Minibinder design against an acylphosphatase

The target was an acylphosphatase from unclassified Candidatus Hydrogenedentes.

Target sequence: MFDVLHVVVSGRVQGVGFRYAAHAEAVSLGLTGWIRNRADGSVEARFEGARNPLEQILAWCRQGPAWASVTGVVHEWSHAENKHETFEIRR

Starting binder sequence: MSEIYLEIELDEEEADRYVSQIKRVHKGLNGGSDSVLAEERSPLSEGKVRVLLRFRPLTEEALELFIDYLEEINEYFESEGLVLITWRVR

This is the structural model for those sequences.
């Protein structure tokens, strides 16, 4: 059983390297899942792993990389019995 | 696997922040392993610095993602007039 964190990040978060920075953070924290740009300009991600690393990446998402401007983060916690093998950057 | 050489010209006071973020992205694409083979800094006029970086080779897939990242941030930085990034792959 793994914890799952699903987020949607709003603001100036596309076109500023957000997905790639989040990927680096997820790898550093040992998390799996995926991240993608949404058509509405937000960034959506699913993170899977232990609760403490997940809380850390949630906090990171509220800040983003230095040149992003995060105005909101909507999140939801859940559980899963299986997780992805890696953390994937999707389109 | 291909090496990436990166040249960045920017204000000296911002260099560490920009360079560290770029290094972190490469490290993530390199499976979390240390990624910089060489770093050189040369002063320029008016408080600017040139930073030359040579990165460890990436797999073809990871290299494509890193190039996409560089293109994305370079386009943003050029629109802001703050940072000039150029790169070469060998």
């Amino acid at each position: 059983m793994f914890d799952v964190l699903h987020v949607v990040v709003s603001g100036r978060v596309q076109g500023v390297g957000f997905r790639y920075a989040a990927h680096a953070e997820a790898v550093s924290l040992g998390l799996t899942g995926w991240i993608r740009n949404r058509a509405d300009g937000s960034v959506e991600a699913r993170f899977e792993g232990a609760r403490n690393p997940l809380e850390q990446i949630l906090a990171w998402c509220r800040q983003g990389p230095a040149w992003a401007s995060v105005t909101g983060v909507v999140h939801e916690w859940s559980h899963a019995e299986n997780k992805h093998e890696t953390f994937e950057i999707r389109r | 696997m291909s090496e990436i050489y990166l040249e960045i010209e920017l204000d000296e006071e911002e260099a560490d922040r920009y360079v560290s973020q770029i290094k972190r992205v490469h490290k993530g694409l390199n499976g979390g392993s240390d990624s910089v083979l060489a770093e050189e800094r040369s002063p320029l006029s008016e408080g600017k610095v040139r930073v030359l970086l040579r990165f460890r080779p990436l797999t073809e897939e990871a290299l494509e993602l890193f190039i996409d990242y560089l293109e994305e941030i370079n386009e943003y930085f050029e629109s802001e007039g703050l940072v000039l990034i150029t790169w070469r792959v060998r």

All structures and outcomes here came from a structural model and remain predictions, untested by experiment.

The first design, E72M+I73Y, was predicted to confer much weaker binding than its parent, the starting binder. In the binder's second helix, Glu72 had hydrogen-bonded to the backbone of target Gly15, Val16 and Gly17 and formed a salt bridge with target Arg19. Methionine only rested against target Gly15 and Tyr20, while Tyr73 met target Trp67 as isoleucine had. Losing the carboxylate was the likelier cause.

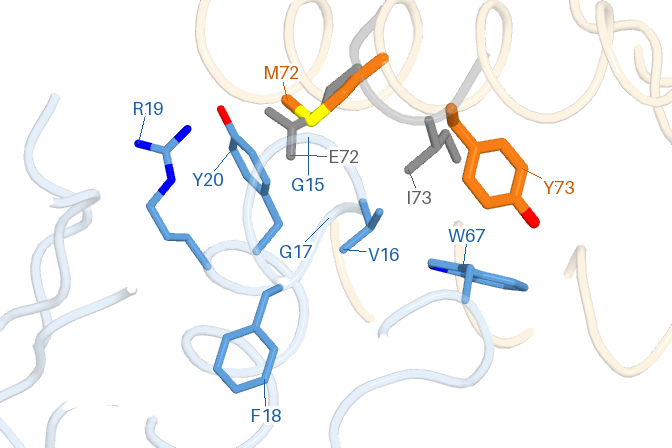
E72M+I73Y near target Gly15 to Tyr20 and Trp67, with old side chains gray, new ones orange and target residues blue. Throughout, dashed lines are the polar contacts of just the one model drawn; the text counts only contacts that most of the models share.

Y69H+I73W hindered predicted binding severely. Binder Tyr69 had lain against target Gly17 and Tyr20, but histidine reached only Tyr20. Trp73 touched target Val16 as well as Trp67, and binder Glu72 lost its hydrogen bonds to the target backbone. Either replacement could have unsettled this stretch of helix.

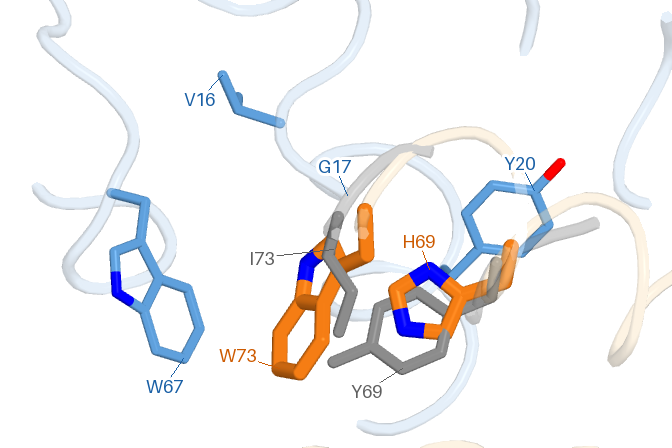
Y69H+I73W with target Val16, Gly17, Tyr20 and Trp67.

With R17L+D68L, the binder was expected to grip about as tightly as the parent. Leu17, in the first helix, lay against target Ala66 just as arginine had. Binder Asp68 had only grazed the target, and leucine there settled against target Arg91. Neither original charge appeared essential.

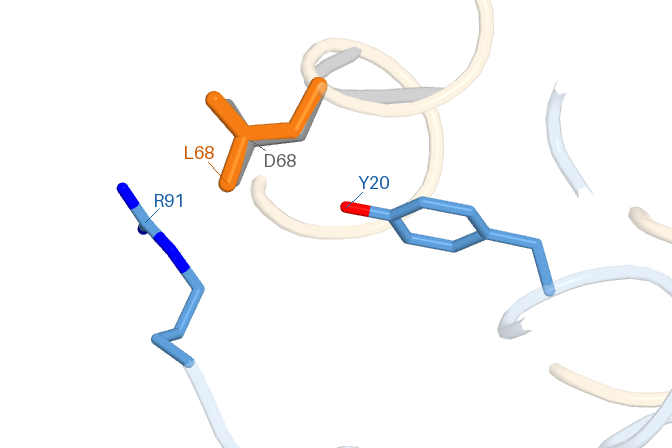
D68L with target Tyr20 and Arg91.

When Y18K+L84E was made, predicted binding went up, and this design became the parent. Binder Tyr18 had touched target Trp67, whereas lysine reached both Trp67 and Ala66. Nearby, binder Gln21 traded its Trp67 contact for a hydrogen bond to the Ala66 backbone, and binder Ile22 met Trp67. Glu84, in a loop, had no lasting target contact. The first helix may have seated better, although neither replacement was tried alone.

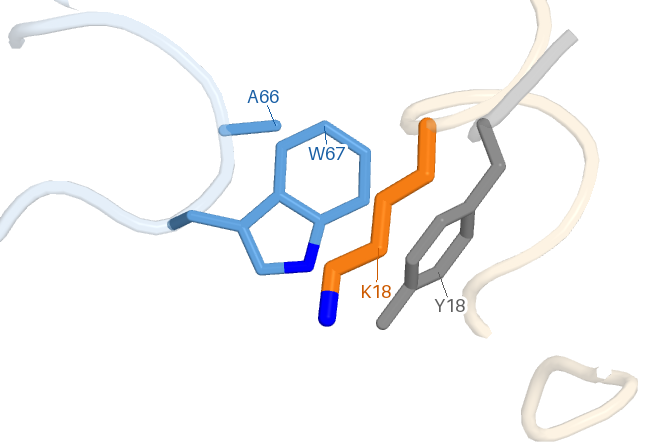
Y18K with target Ala66 and Trp67.

The Y69F+S79D variant bound more weakly than the new parent in the model. Phe69 preserved the ring's contacts with target Gly17 and Tyr20. Binder Ser79 had hydrogen-bonded to target Arg12, but aspartate made no steady contact despite its complementary charge. Binder Lys18 also left target Ala66. The cost could not be assigned to one replacement.

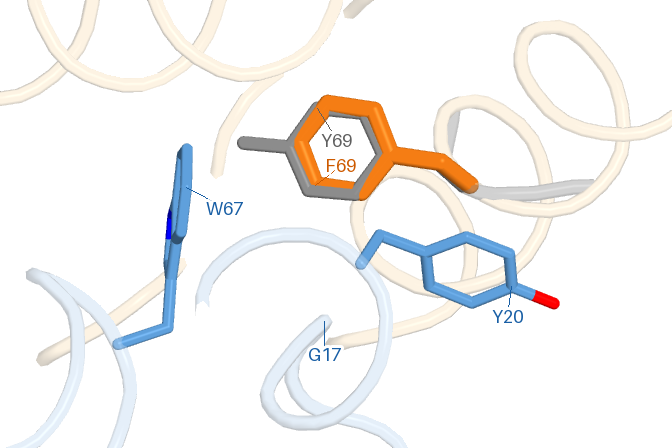
Y69F with target Gly17, Tyr20 and Trp67.

Relative to the parent, G28T+L29Y conferred much poorer predicted binding. Both first-helix positions had only brushed the target. Thr28 now met target Ala24 and Val27, while Tyr29 lay against target Tyr20 and His23 and hydrogen-bonded to the Tyr20 backbone. However, binder Val25 lost target Tyr20, and binder Ile73 lost target Val16. The added bulk may have displaced more useful packing.

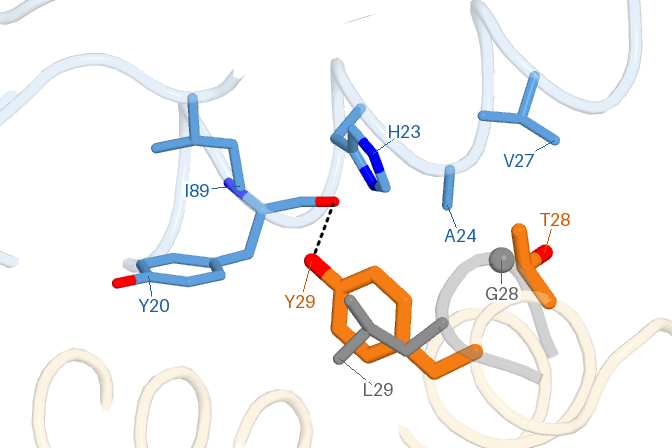
G28T+L29Y with target Tyr20, His23, Ala24 and Val27.

E72L+F77I was predicted to hinder binding greatly. Leu72 touched target Gly15 and Tyr20 but could reproduce neither glutamate's backbone hydrogen bonds nor its salt bridge to target Arg19. Ile77 still met target Trp67, as phenylalanine had. As with methionine, a nonpolar residue at 72 seemed poorly suited to a site offering backbone amides and a positive charge.

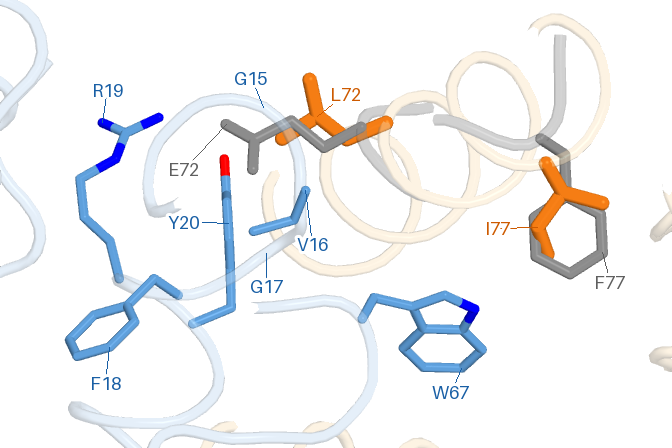
E72L+F77I with target Gly15 to Tyr20 and Trp67.

Once R24Q+E80K was made, the modelled grip was about the same as the parent's. Binder Arg24 gave up its salt bridge to target Glu25, and binder Glu80 its salt bridge to target Arg12, with neither new residue holding a firm contact. Binder Ser79 also released Arg12, while binder Glu72 regained a hydrogen bond to target Gly15. These ion pairs were apparently dispensable, perhaps because water competed for them.

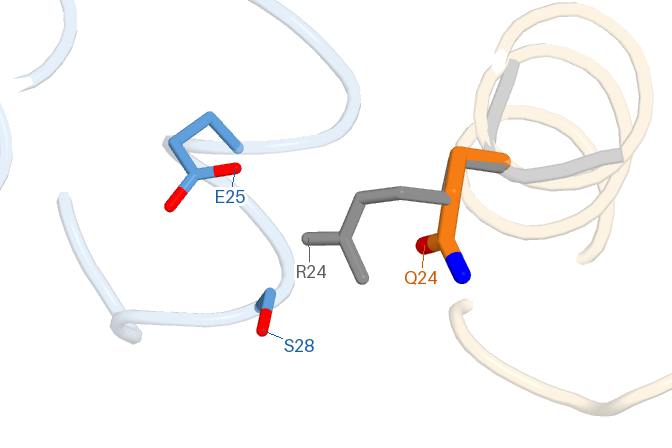
R24Q with target Glu25 and Ser28.

With L10F+Y69L, predicted binding went down sharply. Leu10, in the binder's first strand, had skimmed target Trp67, and phenylalanine found no steady contact. Leu69 kept target Tyr20 but lost Gly17, as histidine had, and binder Tyr76 came away from Trp67. A six-membered ring may fit better over the glycine, though Phe10 could also have disturbed the binder's fold.

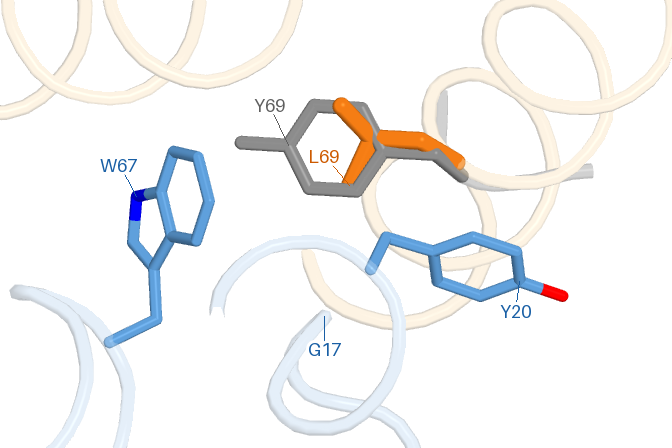
Y69L with target Gly17, Tyr20 and Trp67.

Set against the parent, the Q21R+E80R variant was computed to bind far more weakly. Binder Arg21 stayed beside target Pro65 and Ala66 but lacked glutamine's hydrogen bond to the Ala66 backbone. Arg80 lost the salt bridge to target Arg12. Since lysine at 80 had been tolerated, suspicion fell mainly on position 21.

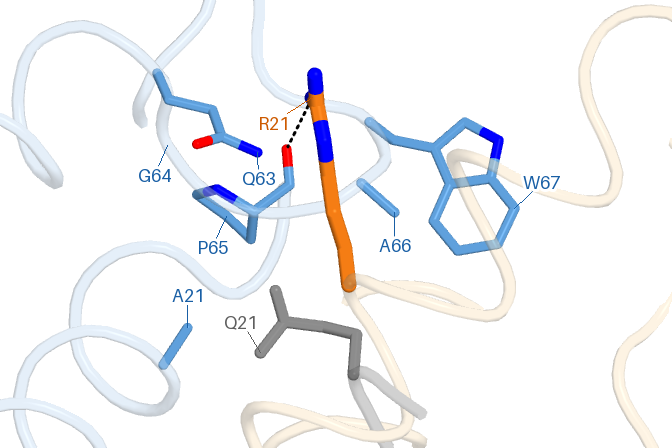
Q21R with target Ala21, Pro65, Ala66 and Trp67.

Q21Y+Y69F conferred a large loss of predicted binding. Binder Tyr21 hydrogen-bonded to the backbone of target Val16 and Gly17 and touched Ala21 and Pro65 to Trp67, but dropped the Ala66 hydrogen bond. Phe69 kept tyrosine's contacts, and binder Ser79 and Glu80 released target Arg12. The contacts alone did not explain so large a fall, though Tyr21 may have crowded backbone groups already used by binder Glu72.

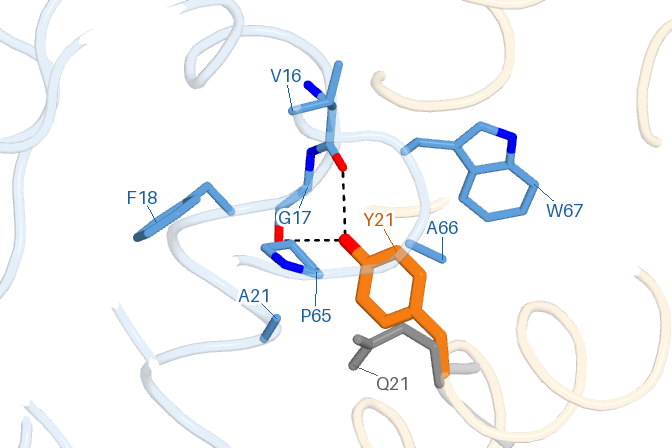
Q21Y with target Val16, Gly17, Ala21 and Pro65 to Trp67.

In the model, V25L+Y69L hindered binding badly. Binder Val25 had sat against target Tyr20 and Ala21, whereas leucine exchanged Tyr20 for Trp67. Leu69 again missed target Gly17, and binder Lys18 lost target Ala66 and Trp67. The longer residue at 25 may have shifted the first helix, but Leu69 was equally suspect.

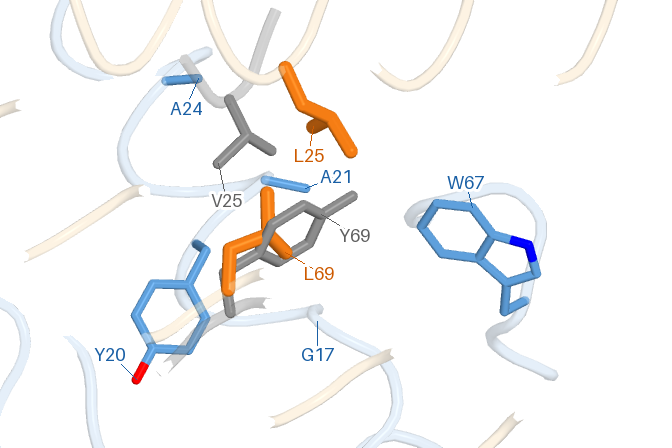
V25L+Y69L with target Gly17, Tyr20, Ala21 and Trp67.

After E72Q+E80I, the binder was expected to hold the target more loosely than the parent did. Gln72 still touched target Gly15 but lost the backbone hydrogen bonds and the Arg19 salt bridge. Ile80 made no lasting contact with target Arg12. Glutamine closely matches glutamate in shape, which suggested that position 72 needed the negative charge.

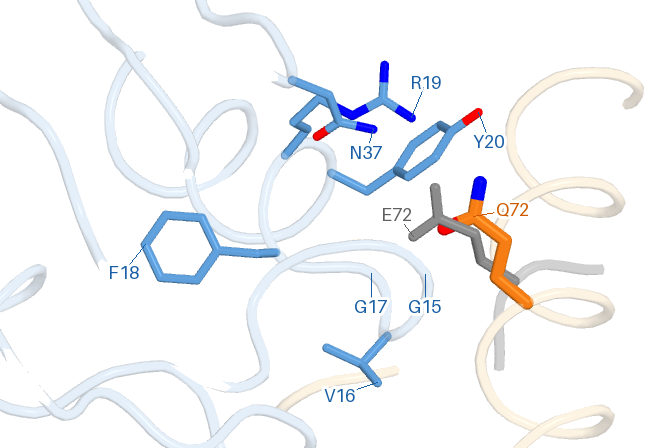
E72Q with target Gly15 to Tyr20.

When I22V+G28Q was made, predicted binding stayed put. Binder Val22 retained isoleucine's contact with target Trp67. Gln28 reached target Ala24 and Ser28, where glycine had scarcely made contact, while binder Val25 lost target Tyr20. Position 28 thus seemed able to take a side chain, which pointed toward Tyr29 in the earlier G28T+L29Y loss.

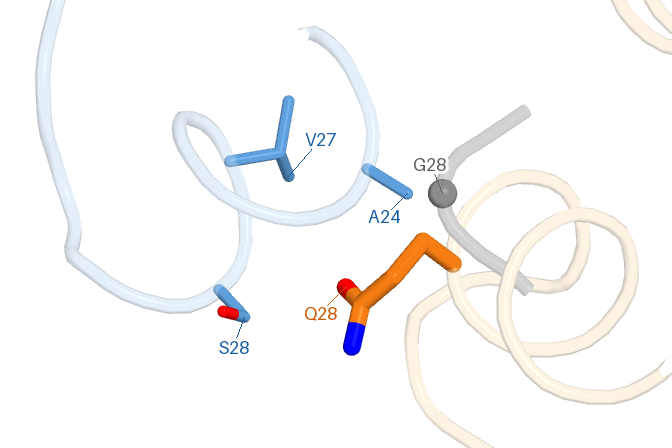
G28Q with target Ala24, Val27 and Ser28.

The G32M+R90E variant was predicted to bind more tightly than the parent, and replaced it. Gly32, in the loop after the binder's first helix, had made no steady contact, whereas methionine lay against target Val27 and Ser28. Binder Arg24 gained a hydrogen bond to Ser28, and binder Glu72 one to target Gly15. Position 90 stayed off the interface. The flexible, nonpolar methionine plausibly extended the packing, though it was not tested alone.

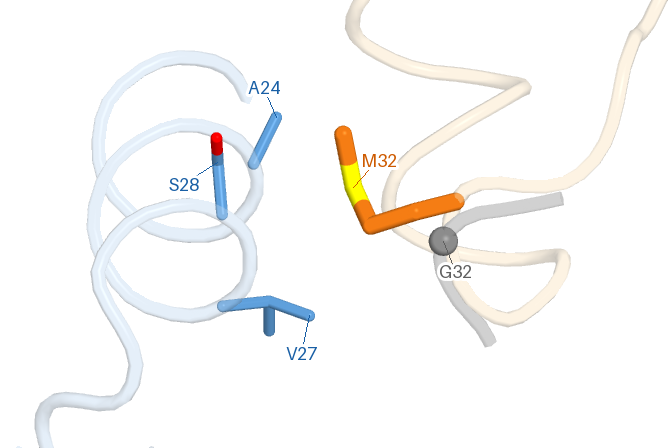
G32M with target Ala24, Val27 and Ser28.

Judged against this parent, Y69F+E72D conferred no change in predicted binding and was not kept. Phe69 held target Gly17 and Tyr20, so the hydroxyl seemed unnecessary here. The shorter Asp72 lost the hydrogen bonds to target Gly15 and Val16 but kept the one to Gly17 and the Arg19 salt bridge. Retaining a carboxylate apparently sufficed.

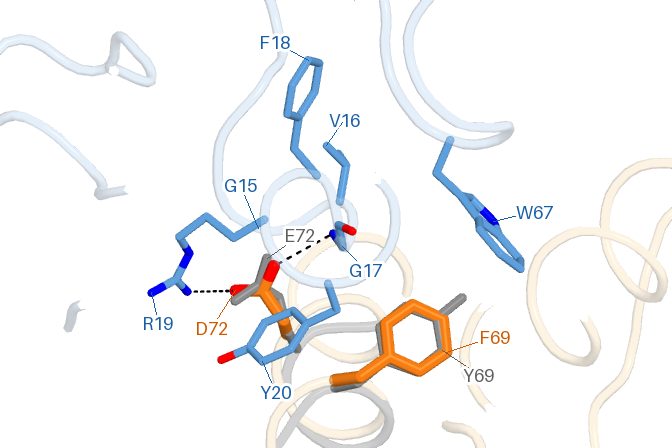
Y69F+E72D with target Gly15 to Tyr20 and Trp67.

The best design overall carried Y18K+G32M+L84E+R90E. It was predicted to bind better than the starting binder, with a confidently modelled interface.

Final binder sequence: MSEIYLEIELDEEEADRKVSQIKRVHKGLNGMSDSVLAEERSPLSEGKVRVLLRFRPLTEEALELFIDYLEEINEYFESEGLVEITWRVE

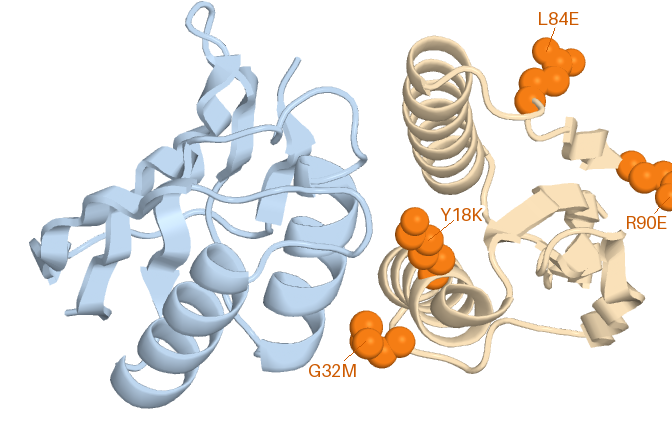
The final complex, with the target pale blue, the binder pale orange and the side chains of Y18K+G32M+L84E+R90E as orange spheres.

Overall, the predictions favored a carboxylate at binder position 72, facing the target's Gly15 to Gly17 backbone and Arg19, and tyrosine or possibly phenylalanine at 69, over target Gly17 and Tyr20. They favored keeping binder Gln21 against the target's Ala66 backbone and a compact Val25 beside target Tyr20 and Ala21. Target Trp67 was surrounded by binder Lys18, Ile22, Ile73, Tyr76 and Phe77, a largely nonpolar cluster in which valine was tolerated at 22. Lys18 and Met32, the latter against target Val27 and Ser28, each came with a predicted gain, though both were paired with a replacement away from the interface.

The predictions disfavored designs with uncharged residues at binder position 72, leucine or histidine at 69, or bulkier residues at 21, 25, 29 or 73, although every such replacement had a partner that could share the blame. The binder's charges at 17, 24, 68 and 80 appeared the most open to change.